# Mutational analysis of a nanobody against SMU_442

The target was the bacterial UPF0310 protein SMU_442. Its binding site combined part of a helix, strand residues and several loops.

Target sequence: MVKFWVGVVSENHVKRGVDGGFCQVCHGKGGPLRRMKKGDYLLYYSPKIALDSNQKLQAFTAAGKMKDDRVYQFEMAPDFIPFRRDVEYYRSVQPCPIETARQHPDWKTYASQLRYGHFEVSRDFFMYIFNAMKLE

Starting nanobody: EVQLVESGGGLVQTGDSLRLSCAASGSDISYYDIAWFRQAPGKQRELVARVRSDGSTTYADFAKVRFTISRDTAKQTVYLQMSSLRPEDTAVYYCAVLDMWYVYWGQGTQVTVSS

Numbering is sequential along each chain and follows no antibody scheme. Initially, the nanobody's CDR3 lay against target H13, R16, Q24, H27 and F80, its CDR1 met L51 and D52, and its framework covered A77 and P78. All structures and binding outcomes were computational estimates, and none was measured. Each mutant was compared with the baseline, the best design up to that point. Mutated residues always belong to the nanobody.

## D28->Q/M100->E

In CDR1, D28 made a backbone hydrogen bond to target D52. In CDR3, M100 made one to target Q24 and contacted H27, F80 and P82. The mutant was more likely to bind, by the model, and became the baseline. Both bonds persisted, Q28 added packing against target D52, and E100 left target F80. Removing a negative charge beside D52 may have helped, although neither mutation was isolated.

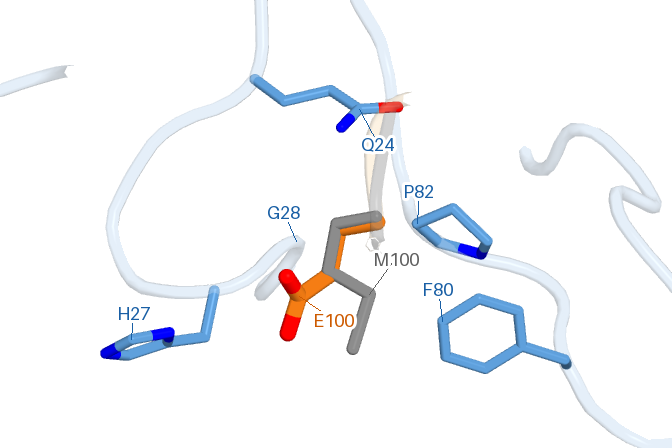
M100->E near target Q24, H27, F80 and P82, with the old side chain gray, the new orange and target residues blue. Dashes in these pictures mark polar contacts in a single prediction; the discussion ignores those that don't recur across predictions.

## R50->E/D99->E

CDR2 residue R50 rested on target F80, while D99 in CDR3 packed against and hydrogen-bonded to target H13. The model rated this mutant far less likely to bind. It could not be placed reliably, so contacts offered no explanation.

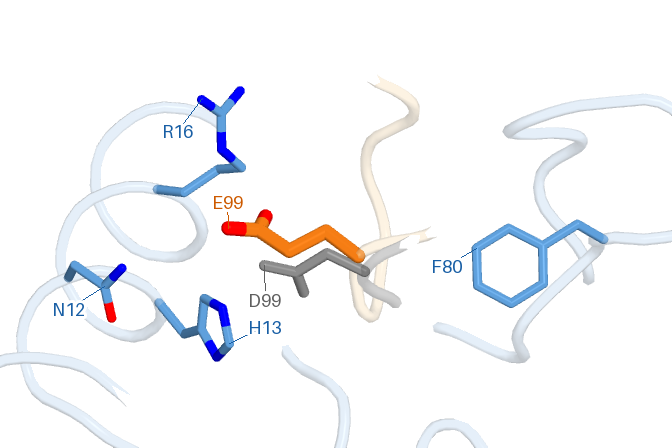
D99->E, overlaid on the baseline pose, near target N12, H13 and R16.

## Q28->D/D99->E/Y102->L

Q28 had engaged target D52, D99 target H13, and CDR3 residue Y102 target R16. Predicted binding became far less likely. No dependable arrangement emerged, and the loss could not be assigned to one mutation.

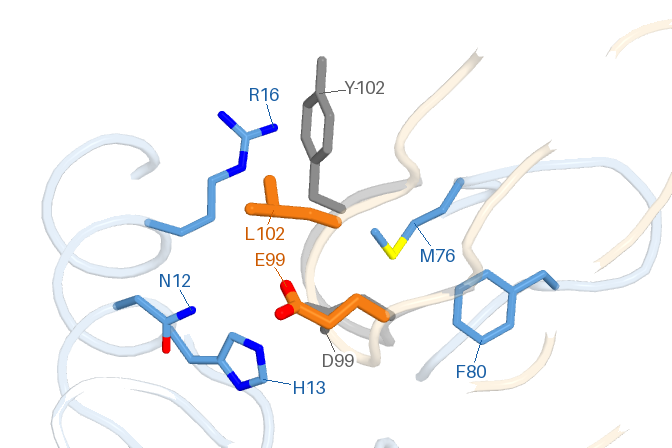
D99->E/Y102->L near target H13 and R16.

## D99->K/W101->T

D99 bonded to target H13, and W101 in CDR3 filled a pocket lined by target V9, H13, R16, G17, F22 and Q24. By the model, this pair was far less likely to bind. Its orientation was uncertain, but threonine probably could not fill the pocket, and lysine may have been unwelcome near target H13 and R16.

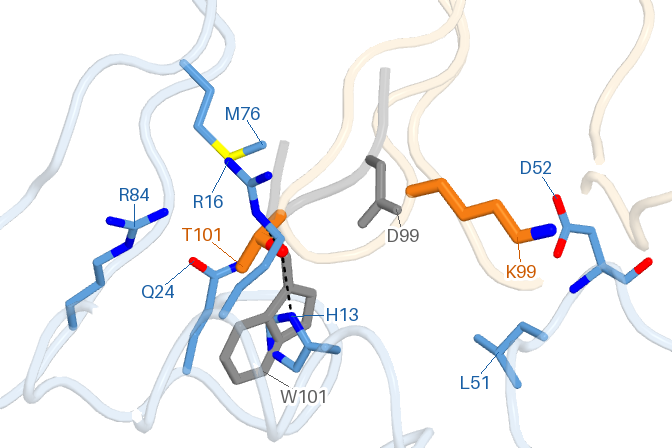
D99->K/W101->T with target H13, R16 and Q24.

## L98->F/Y102->L

Within CDR3, L98 lay against target F80 and Y102 against target R16. The mutant was judged less likely to bind. F98 kept target F80 and L102 reached target H13 and R16, but W101 lost target G17 and V103 lost target F80. The substitutions may have disturbed the seating of neighbouring loop residues.

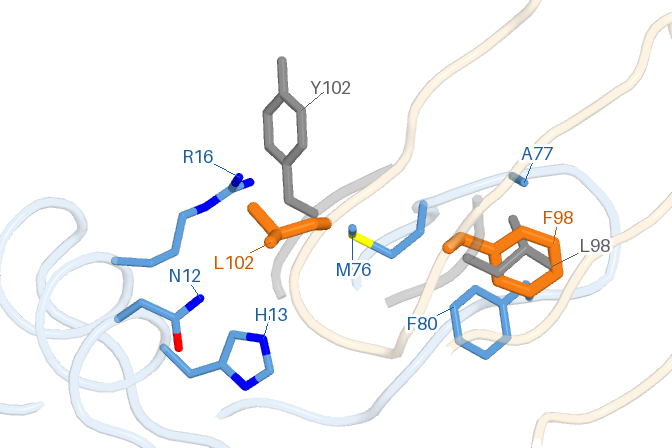
L98->F/Y102->L near target H13, R16 and F80.

## Y31->R/L98->F/Y102->F

CDR1 residue Y31 covered target L51 and D52, while L98 and Y102 touched target F80 and R16, respectively. The model found binding less likely. Both phenylalanines broadened their contacts, and R31 hydrogen-bonded to the backbone of target L51. However, R31 also approached target K48, where repulsion between positive charges may have outweighed those gains.

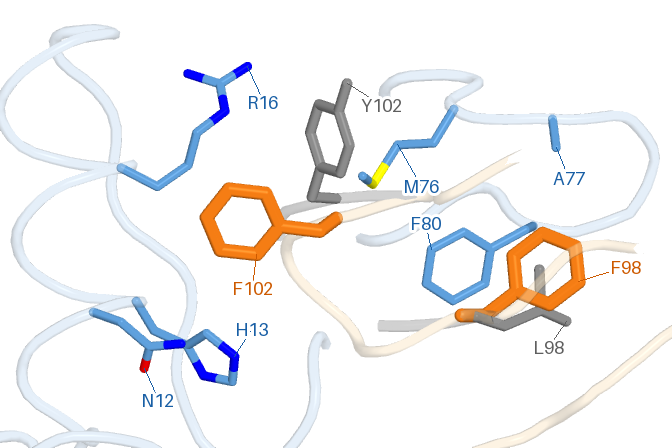
L98->F/Y102->F near target H13, R16, A77 and F80.

## Y31->P/D99->E

Y31 had rested against target L51 and D52, and D99 against target H13. These mutations lowered the modelled likelihood of binding. P31 only grazed target D52, and E99 kept the hydrogen bond to target H13 without the packing. Either loss of surface contact could have been responsible.

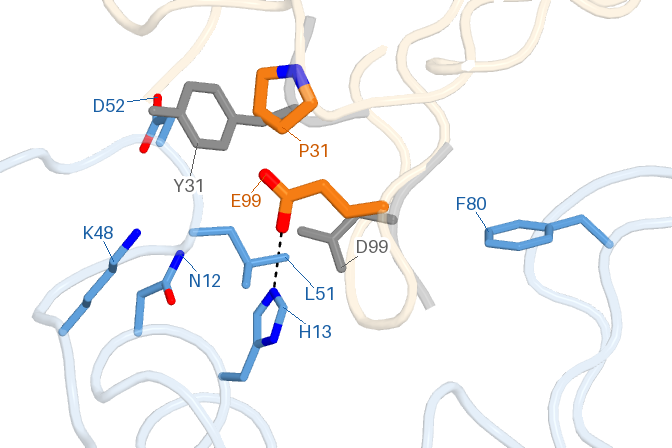
Y31->P/D99->E with target H13, L51 and D52.

## E100->M/W101->M/Y102->L

E100 met target Q24, H27 and P82, W101 occupied the pocket, and Y102 leaned on target R16. The mutant was far less likely to bind in the model, which gave it no reliable position. A flexible methionine was probably a poor substitute for the broad tryptophan ring, though its effect was not isolated.

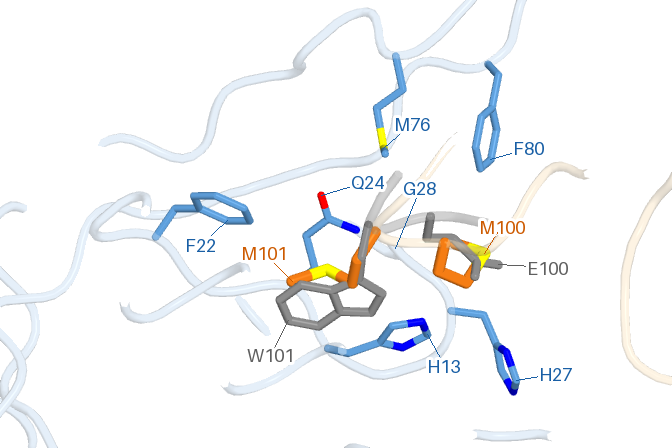
E100->M/W101->M with target H13, F22, Q24 and H27.

## S53->D/E100->P

S53 in CDR2 had no consistent target contact, whereas E100 touched target H27 and P82 and made a backbone bond to Q24. Binding was predicted to be more likely, and both mutations entered the baseline. P100 retained those interactions and recovered target F80, while D53 stayed unengaged. Proline may have stiffened CDR3 while offering a compact nonpolar surface, but an indirect contribution from D53 remained possible.

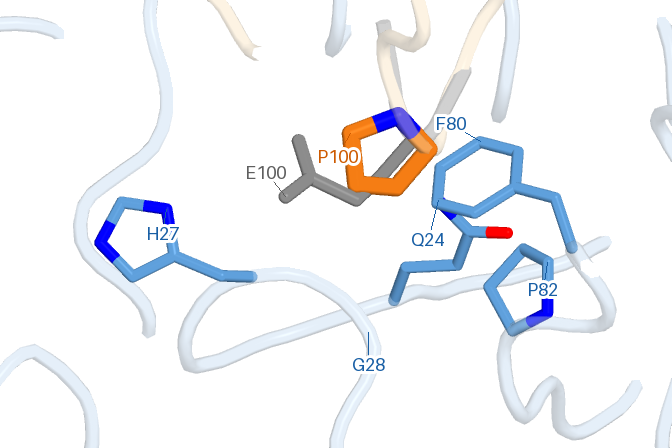
E100->P near target Q24, H27, F80 and P82.

## D99->A/P100->D/Y102->S

D99 bonded to target H13, P100 nestled against target H27, F80 and P82, and Y102 met target R16. The computed likelihood of binding fell sharply. No trustworthy complex resulted, plausibly because a hydrogen-bonding group and much nonpolar surface were removed together.

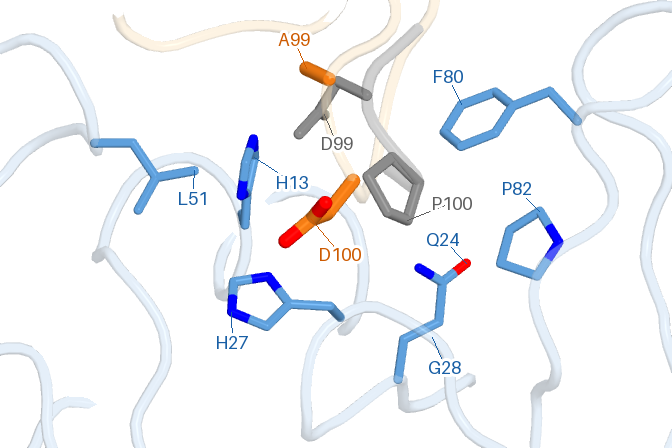
D99->A/P100->D with target H13, H27, F80 and P82.

## W101->F/Y102->G

W101 sat in the pocket, with Y102 alongside on target R16. This mutant was far less likely to bind, by the model. F101 preserved most pocket contacts but missed target G17, and G102 merely brushed target R16 and M76. CDR1 also lost contacts with target D52. The smaller residues probably covered the target helix less completely.

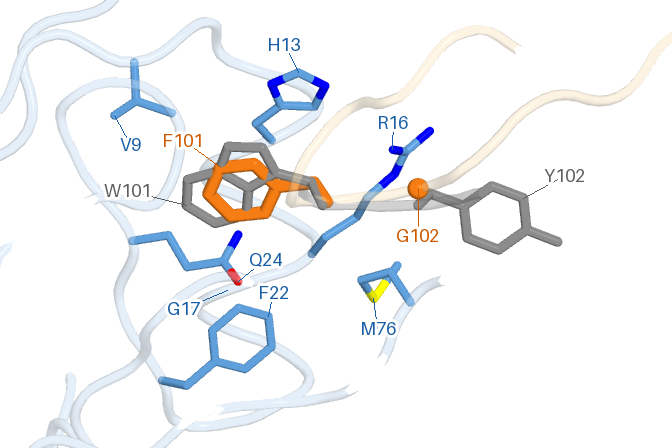
W101->F/Y102->G near target H13, R16, G17 and F22.

## R50->D/Y102->Q

R50 lightly touched target D79 and F80, and Y102 lay on target R16. The model considered the mutant less likely to bind. Q102 added a hydrogen bond to target R16, but D50 made no lasting contact and CDR1 lost interactions with target L51 and D52. The new bond apparently did not compensate.

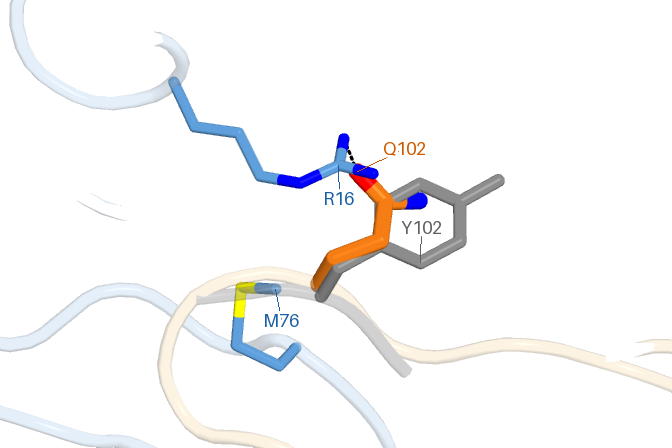
Y102->Q near target R16 and M76.

## Q28->Y/P100->Y

Q28 made a backbone bond to target D52, and P100 contacted target Q24, H27, F80 and P82. With tyrosines at both positions, predicted binding was less likely. Y28 bonded to and packed against target D52, but Y100 missed target P82. The larger ring may have fitted less well than proline.

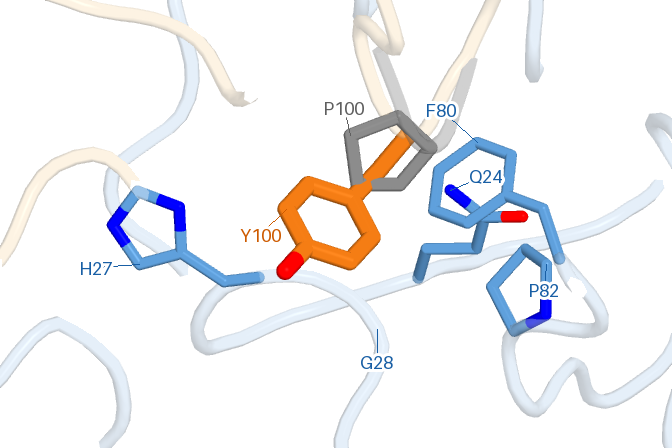
P100->Y near target H27, F80 and P82.

## L98->Y/P100->K

L98 and P100 shared target F80, with P100 also packing against target H27 and P82. Binding became far less likely in the model. Y98 gained a hydrogen bond, and R50 a salt bridge, to target D79. However, K100 traded proline's packing for target L51, and W101 lost target R16. Disruption at the centre of CDR3 probably outweighed the peripheral gains.

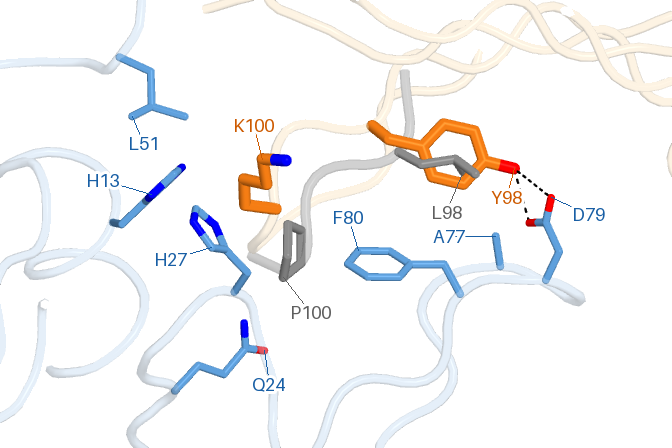
L98->Y/P100->K with target H27, L51, D79 and F80.

## Y32->F/R52->K/Y102->F

Y32 in CDR1 packed against and hydrogen-bonded to target D52, nanobody R52 in CDR2 had no stable contact, and Y102 touched target R16. The mutant was more likely to bind, by the model, and replaced the baseline. F32 kept its packing without the bond, K52 remained unengaged, F102 added target H13, and Q28 regained packing against target D52. Better packing may explain the gain, but Y102->F had also appeared in a less favoured mutant and could not be credited alone.

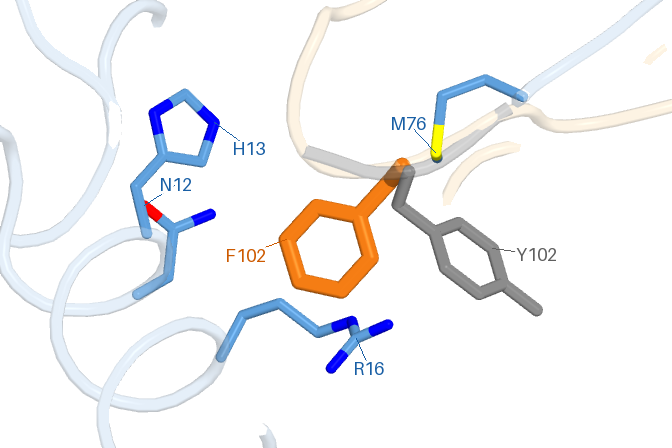
Y102->F near target H13 and R16.

## R50->V/F102->L

R50 skimmed target D79 and F80, and F102 spanned target H13 and R16. The model made this mutant far less likely to bind. V50 found no steady partner, L102 retained only target R16, and Q28 lost target D52. Leucine may have covered the helix less well than a flat ring, although losing R50 could also have mattered.

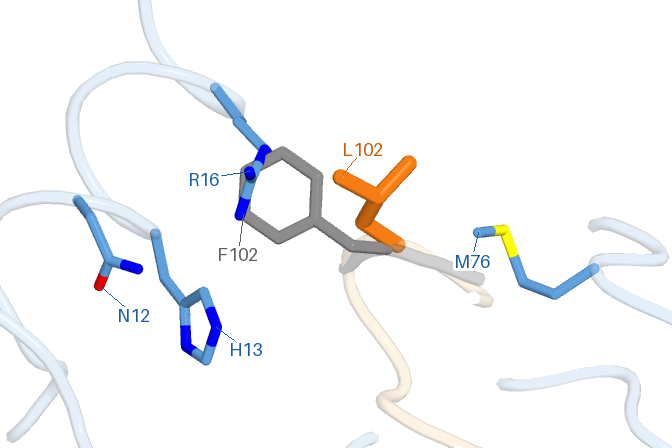
F102->L near target H13, R16 and M76.

## D28->Q/Y32->F/R52->K/S53->D/M100->P/Y102->F

The best design carried these six mutations. It had a confidently predicted interface and, by the model, was far more likely to bind than the starting nanobody.

Final sequence: EVQLVESGGGLVQTGDSLRLSCAASGSQISYFDIAWFRQAPGKQRELVARVKDDGSTTYADFAKVRFTISRDTAKQTVYLQMSSLRPEDTAVYYCAVLDPWFVYWGQGTQVTVSS

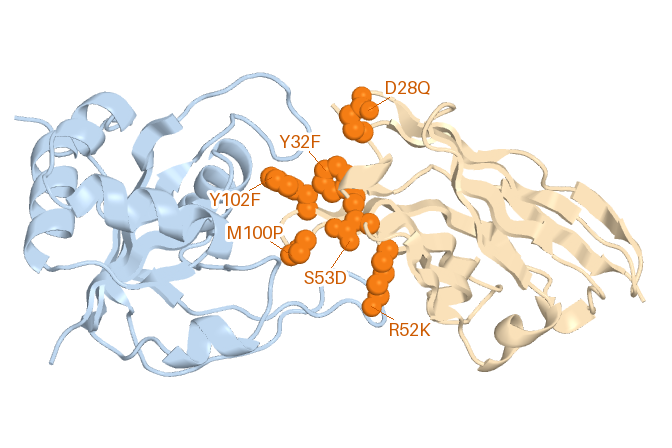
The final complex, with the target pale blue, the nanobody pale orange and mutated side chains as orange spheres.

The predictions favoured an interface centred on CDR3: a short acidic D99 bonding to target H13, a compact P100 against target H27, F80 and P82, a large aromatic W101 in the pocket, and an aromatic residue at 102 across target H13 and R16. Nonpolar L98 and V103, with framework F37 and W105, covered the target loop from M76 to F80. In CDR1, neutral Q28 and aromatic residues at 31 and 32 suited the target's L51 and D52 loop.

The predictions disfavoured every mutant that replaced Y31, R50, L98, D99 or W101, removed the ring at 102, or exchanged P100 for a charged or bulky residue. Because mutations always came in combination, these preferences remain inferences. Together they favoured preserving close CDR3 packing over adding polar bonds at the edge of the site.